Swapping side chains on a nanobody against ureidoglycolate hydrolase

An arginine stands out in a loop near the N-terminus of the target, ureidoglycolate hydrolase from Sordariomycetes fungi. Its charged tip can donate hydrogen bonds, while its long stem offers a surface for other side chains to lie against. The surrounding site mixes prolines, other nonpolar residues and glutamates.

Target sequence: MFTCASRALPRRLEAGVEREVFPVTVLERHPFTSQTFVPLRADPQSRYLVVVAPSLSPSAQDQQLPVPSSRPPGTIANRELPGRGLPDLKGLRAFIATTDQAVTYGAGTWHSPMVALGPADKAIDFFVFQFANEVSVEDCQEVLFGPSTVTIRLQPQSRASKL

Starting nanobody: EVQLVESGGGVVQPGGSLRLSCVASRISSSLYLMAWYRQTPGNQRDWLATISRSGRTGYADSVKGRFTVSRDNAKNTVYLQMNSLRPEDTALYYCRDEYYYYWGQGTLVTVSS

Folding the sequences together gives this model.
């Protein structure tokens, strides 16, 4: 069980409208592990933010990512080993989930660490289920960003606009 | 709730070095993503460096090569080593929990002859 304390997102005043914002400061992925997060309590007011990004094509800028030297024996067929490819921030997507929704990140999917939304005295308990291949190489890649590189704004069109 | 306390600020000559510390006063495992900022009067806080729990680091261009962020998880402490200090580095320095958005109180660094 993973207890994720809620965070009150920072607010910004833009054109006279105050909005909650989420600065994307880290994305992570697990090259050989899928992860599923299942909320354990059905509190209809609890929500969480899911942020994902696709991978760019390999480039000179991704040489520092830990990569496997070869495909390990017994890996799941048809699964591409994550080699290279930084997060494609132009393809970044975000959505609000409720406690009746689970999220699964496929192996190699860039995502934000869990973001439970709400007052600081609240939390969401998750059941975390992982399916890992037996791979001896780095199973977690991280990319860090400065706080002004990408910011997600919760818009009036999303369910988060009522926050 | 986490309280963050910075220390190690002081007066130093140009070209000198200082090491700042940021200690979490309550909880250890929540130091998931920690950052250093600085602020001069009348300006917004400028991001300097970030360190993840696994030790990955990122730096603003203005300090790359001069400043180094590090952590000691056993002590719930994050450090900022500042070398080759310039008068322009004079500021109030803050640590921040970038996961939960808690700020420290700040420690003053003055670089002057």
């Amino acid at each position: 069980m993973f207890t994720c304390a809620s965070r009150a997102l920072p607010r910004r005043l833009e054109a006279g409208v105050e909005r909650e914002v989420f600065p994307v400061t880290v994305l992570e992925r697990h090259p050989f592990t899928s992860q599923t997060f299942v909320p354990l309590r059905a509190d209809p007011q609890s929500r969480y933010l899911v942020v994902v990004a696709p991978s760019l094509s390999p480039s000179a800028q991704d040489q520092q990512l830990p990569v496997p030297s070869s495909r390990p024996p017994g890996t799941i067929a048809n699964r591409e080993l994550p080699g290279r490819g930084l997060p494609d921030l132009k393809g970044l997507r975000a959505f609000i989930a409720t406690t009746d929704q689970a999220v699964t990140y496929g192996a190699g999917t860039w995502h934000s660490p869990m973001v439970a939304l709400g007052p600081a005295d609240k939390a969401i308990d998750f059941f975390v289920f992982q399916f890992a291949n037996e791979v001896s190489v780095e199973d977690c890649q991280e990319v860090l960003f400065g706080p002004s590189t990408v910011t997600i704004r919760l818009q009036p069109q999303s369910r988060a606009s009522k926050l | 709730e986490v309280q963050l306390v910075e220390s190690g600020g002081g007066v130093v000559q140009p070209g000198g070095s200082l090491r700042l510390s940021c200690v979490a006063s309550r909880i250890s495992s929540s130091l998931y993503l920690m950052a250093w900022y600085r602020q001069t009067p009348g300006n917004q806080r400028d991001w300097l460096a970030t360190i993840s729990r696994s030790g990955r680091t990122g730096y603003a261009d203005s300090v790359k090569g001069r400043f180094t962020v590090s952590r000691d998880n056993a002590k719930n402490t994050v450090y900022l080593q500042m070398n080759s200090l310039r008068p322009e580095d004079t500021a109030l320095y803050y640590c921040r929990d970038e996961y939960y958005y808690y700020w420290g109180q700040g420690t003053l660094v003055t670089v002057s002859s």

All structures and statements about binding here come from computation, not from experiment. Residues are numbered sequentially along each chain, not by an antibody convention.

At the start, the nanobody's CDR3 tyrosines Y99, Y100 and Y101 all lay against that arginine, target R7. CDR1 touched target V26, E28 and P113, CDR2 met E142 and L144, and the framework rested on G146 and P147. Each variant was built on and compared with the incumbent, the best design up to that point. Swaps always refer to nanobody residues.

Variant 1. R96H and Y100F changed two CDR3 residues: R96 had grazed target P10, and Y100 had rested on target A5 and R7. The variant was predicted to bind better and became the incumbent. F100 kept both contacts, suggesting that the hydroxyl was dispensable, while H96 made no lasting contact. Elsewhere, nanobody R56 gained target P66, and hydrogen bonds to target E28 and R7 disappeared. Neither swap can be credited alone.

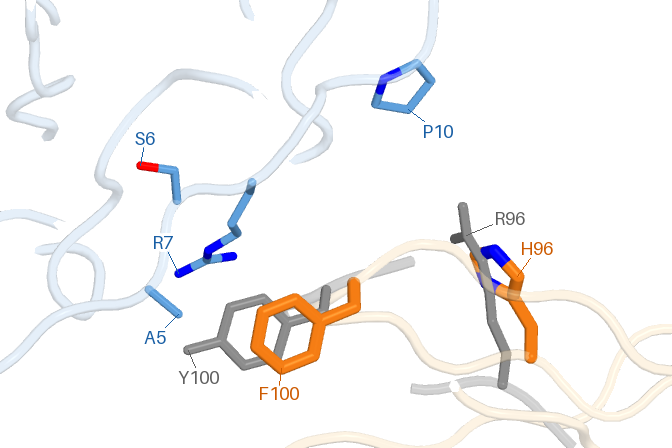
Y100F and R96H near target A5, S6, R7 and P10, with old side chains in gray, new ones in orange and target residues in blue. Throughout, dashed lines are the polar contacts of just the one model drawn; the text follows the consensus of the predictions, so the two can differ.

Variant 2. S52G and E98D shortened a CDR2 serine that had hydrogen-bonded to target E142 and a CDR3 glutamate that had brushed target T25. Predicted binding was worse, and the incumbent stayed. Both new residues only skimmed the target. Losing the serine's bond may have mattered, although nanobody Y32 regained its bond to target E28.

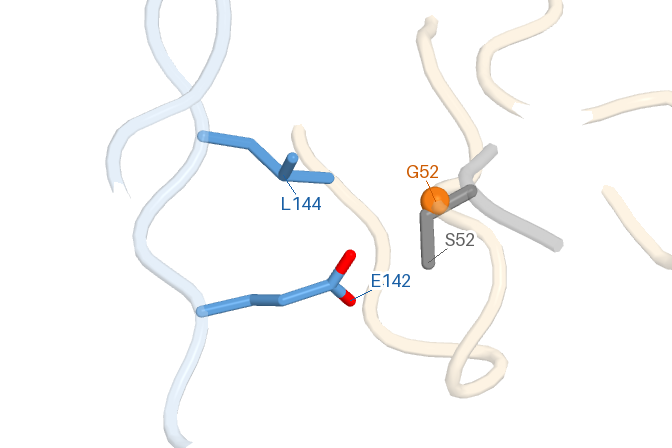
S52G beside target E142 and L144.

Variant 3. Y101K put a lysine in place of the CDR3 ring lying on target R7, L9 and P10. This variant was predicted to bind far worse. K101 found no stable partner, and the nanobody shifted, forming some new polar contacts but losing its framework contacts with target G146 and P147. A flexible, positive side chain probably suited neither the nonpolar patch nor the neighboring arginine.

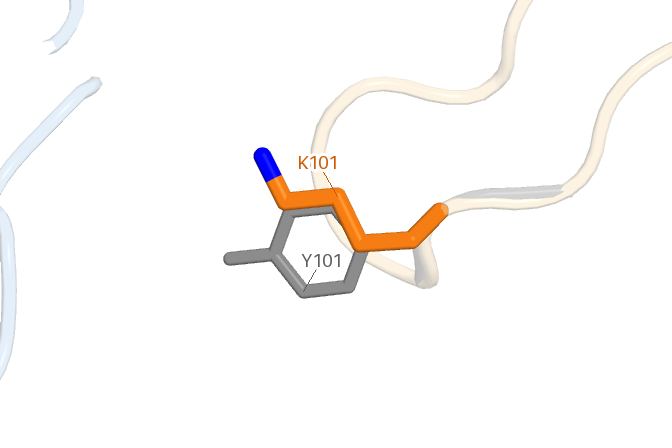
Y101K with the old binder laid onto the new pose and no target residue near enough to draw.

Variant 4. Y101F removed only the hydroxyl from that same ring on target R7, L9 and P10. The swap was predicted to improve binding and joined R96H and Y100F in the incumbent. F101 kept all three contacts and added target F22 and P23, while nanobody Y99 settled against target P113 and M114. Without its polar tip, the ring apparently fitted this hydrophobic patch more fully.

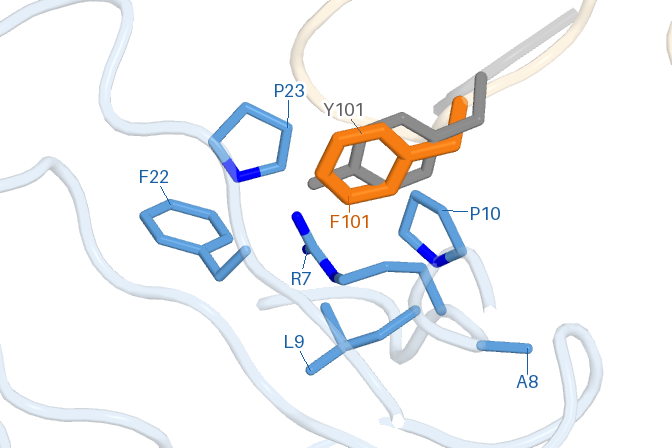
Y101F among target R7, A8, L9, P10, F22 and P23.

Variant 5. Y32D, F100N and F101E replaced three rings: CDR1's Y32 on target P113, F100 on target A5 and R7, and F101 in its patch. The prediction was for far worse binding. No reliable pose emerged, so new contacts could not be read. Trading so much aromatic surface for polar groups was a plausible cause.

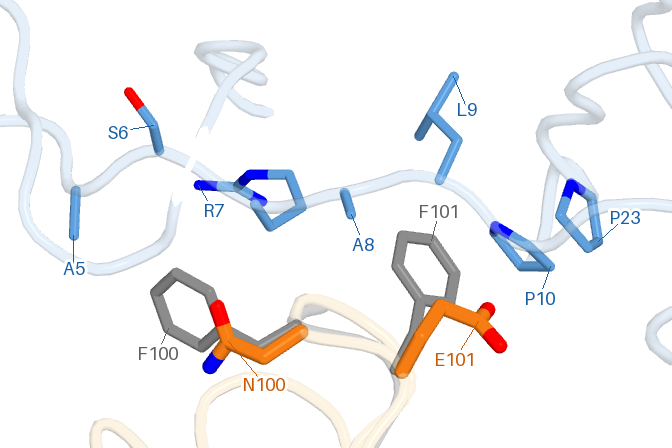
F101E and F100N laid onto the earlier design's pose, near target A5, R7, L9, P10 and P23.

Variant 6. Y99W enlarged a ring that had touched target R7, P113 and M114, at a position with hydrogen bonds to R7 and the M114 backbone. Predicted binding was about the same, so the incumbent remained. W99 kept R7 and P113 and reached target F22, V26 and V115, but gave up M114. The added nonpolar contact may have offset the lost hydrogen bond.

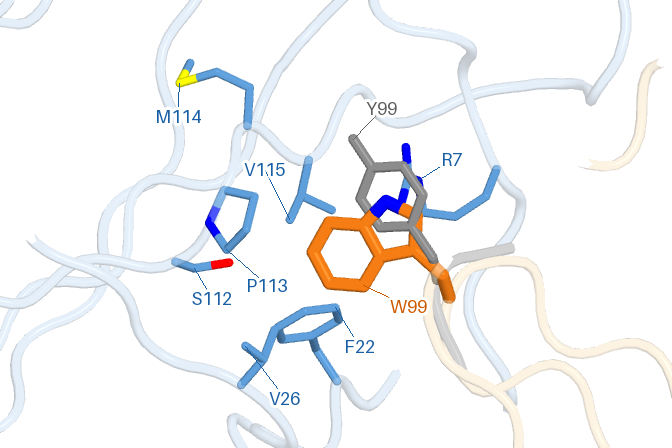
Y99W among target R7, F22, V26, P113, M114 and V115.

Variant 7. S52G and E98D returned, now in the F101 background, where S52 bonded to target E142 and E98 grazed target T25 and P147. This time predicted binding hardly changed, and the pair was not kept. G52 again lost the bond, but the backbones of nanobody R53 and S54 engaged E142, and R53 formed a salt bridge with target E28. These neighbors may have compensated, a reminder that a swap's effect can depend on its background.

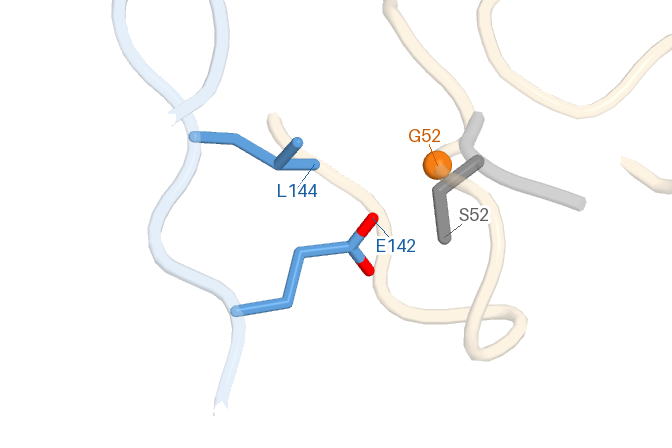
S52G next to target E142 and L144.

Variant 8. S54R, Y99I and F100N altered CDR2's other serine bonded to target E142, along with two rings on target R7. Together they were predicted to bind far worse. R54 lay against target C140 and E142 without a hydrogen bond. I99 kept the backbone bond to R7 but packed only against P113, and N100 scarcely reached A5 and R7. Thinner CDR3 packing was a likely contributor, though no swap was isolated.

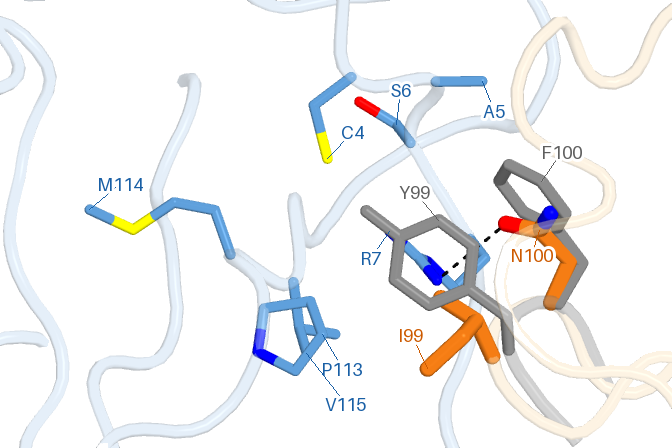
Y99I and F100N near target A5, R7, P113 and M114.

Variant 9. E98Y placed a ring where the glutamate had lightly touched target T25 and P147. Modelled binding became far worse. Y98 did pack against both, but neighboring Y99 moved toward target A5, losing P113, M114 and the hydrogen bond to M114. The extra bulk seems to have displaced a more valuable neighbor.

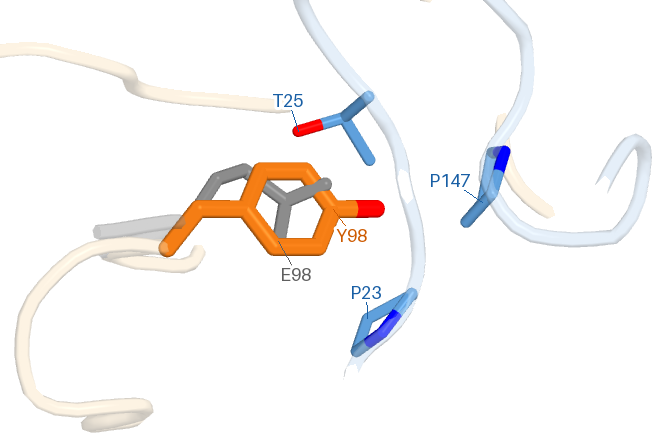
E98Y beside target P23, T25 and P147.

Variant 10. Y99Q, F100Y and F101G changed all three rings around target R7, which between them also covered A5, P113, M114 and the L9 patch. The result was predicted to bind far worse. Q99 preserved both hydrogen bonds but none of the packing, Y100 held only A5, and G101 barely reached R7. Hydrogen bonds alone apparently could not replace the lost nonpolar contact.

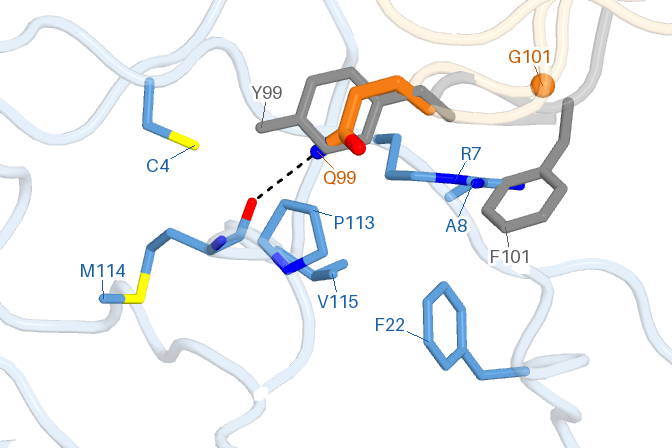
Y99Q and F101G near target R7, F22, P113 and M114.

Variant 11. F101G, on its own, removed the side chain touching target R7, L9, P10, F22 and P23. Far worse binding was predicted. Glycine left the patch uncovered, and nanobody Y99 also stopped packing against R7, despite a new backbone bond from E98 to that arginine. The ring thus seemed to support its neighbor as well as making its own contacts.

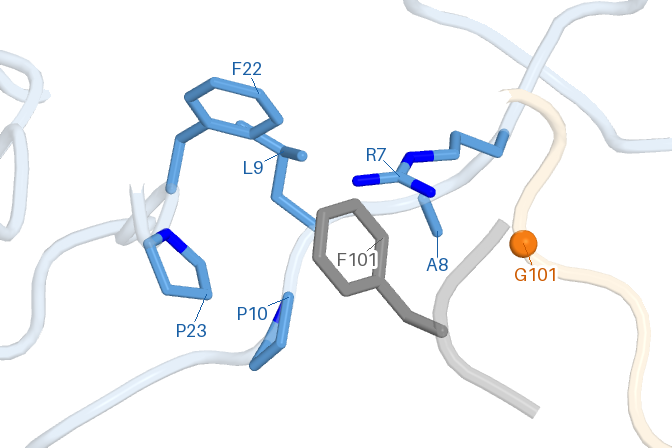
F101G facing target R7, L9, P10, F22 and P23.

Variant 12. L33I and F101S changed the CDR1 leucine on target V26 and the ring in the hydrophobic patch. This pair was predicted to bind far worse. I33 kept V26, but S101 touched only R7, and nanobody Y99 and F100 both lost their packing there. Given the glycine result, the small serine was the likelier cause.

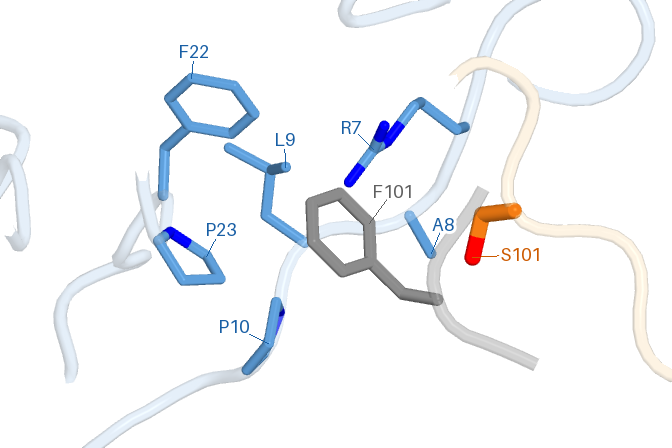
F101S facing target R7, L9, P10, F22 and P23.

Variant 13. Y32L and S52K replaced the ring on target P113 and the serine bonded to target E142. Predicted binding fell far below the incumbent's. With no dependable pose, contacts could not explain why. A lysine near a glutamate might look attractive, but it brought no rescue in this combination.

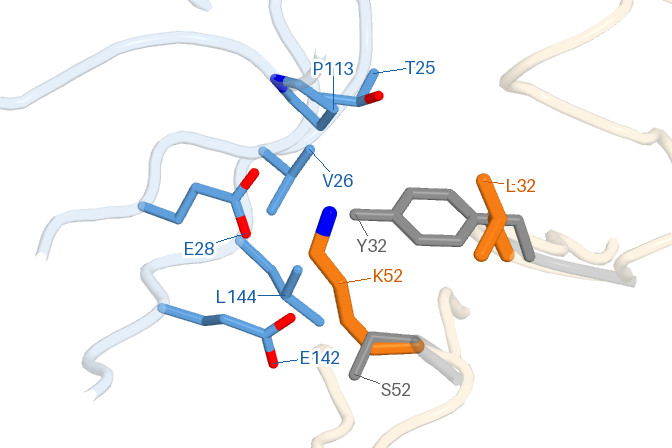
Y32L and S52K laid onto the earlier design's pose, near target V26, E28, P113, E142 and L144.

Variant 14. F100N and F101G removed both phenylalanines, one from target A5 and R7, the other from R7 and the adjoining patch. The variant was predicted to bind far worse. Both replacements merely grazed R7, and nanobody Y99 lost its packing there too. Because F101G alone had already been very costly, the asparagine's share remained unclear.

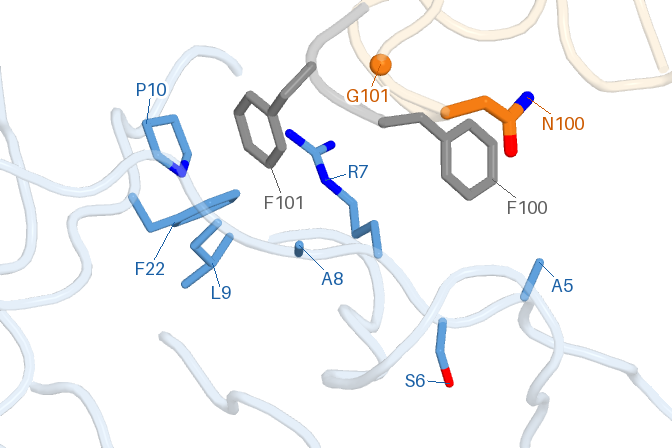
F101G and F100N near target A5, R7, L9, P10 and F22.

Variant 15. G55V, G58L and E98D changed two CDR2 glycines and the CDR3 glutamate. G55 had made no lasting contact, G58 had brushed target L144, and E98 had grazed target T25 and P147. The trio was predicted to bind better and became the incumbent. L58 packed against target L144 and F145, and nanobody R56 also gained L144, while V55 stayed clear and D98 only skimmed T25. Covering that nonpolar surface was the most plausible benefit, although G58L was never tested alone.

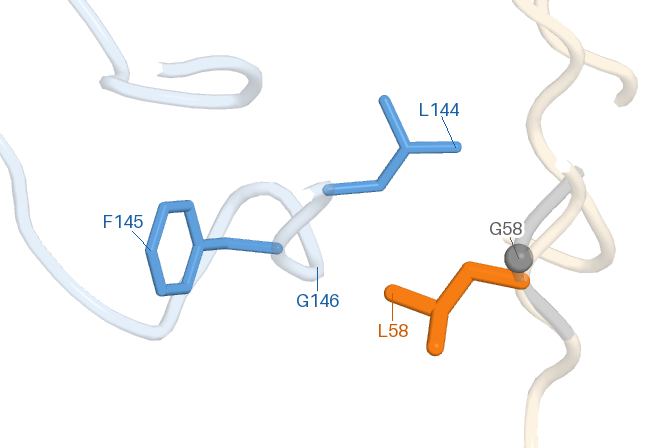
G58L beside target L144, F145 and G146.

That variant was the best overall, carrying G55V, G58L, R96H, E98D, Y100F and Y101F. It had a confidently modelled interface and was predicted to bind far better than the starting nanobody.

Final nanobody: EVQLVESGGGVVQPGGSLRLSCVASRISSSLYLMAWYRQTPGNQRDWLATISRSVRTLYADSVKGRFTVSRDNAKNTVYLQMNSLRPEDTALYYCHDDYFFYWGQGTLVTVSS

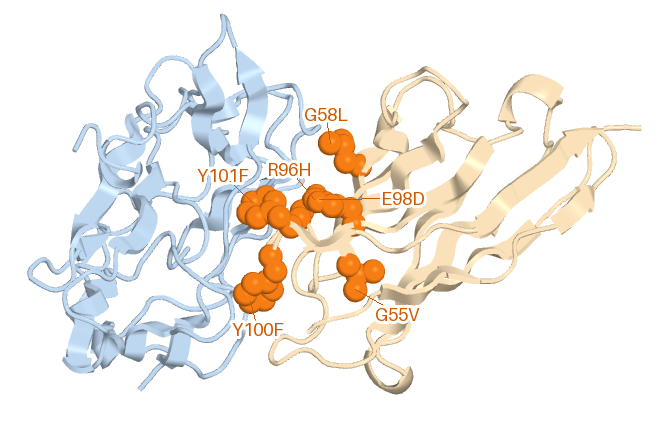
The final complex, with the target in pale blue, the nanobody in pale orange and side chains that differ from the start as orange spheres.

For this target, the predictions favor three aromatic CDR3 residues gathered around R7. The clearest preference is phenylalanine at nanobody position 101, against target L9, P10 and F22. Position 99 takes tyrosine or tryptophan against target P113, and position 100 suits phenylalanine over A5, though that swap was never isolated.

With less certainty, they favor leucine at 58 over target L144 and F145, and serines at 52 and 54 bonding to E142. The best design also keeps nanobody Y32 against target E28 and P113, L33 on T25 and V26, and W47 on G146 and P147. The predictions argue against small or charged residues at 101, a bulky ring at 98, and stripping several rings from the interface at once.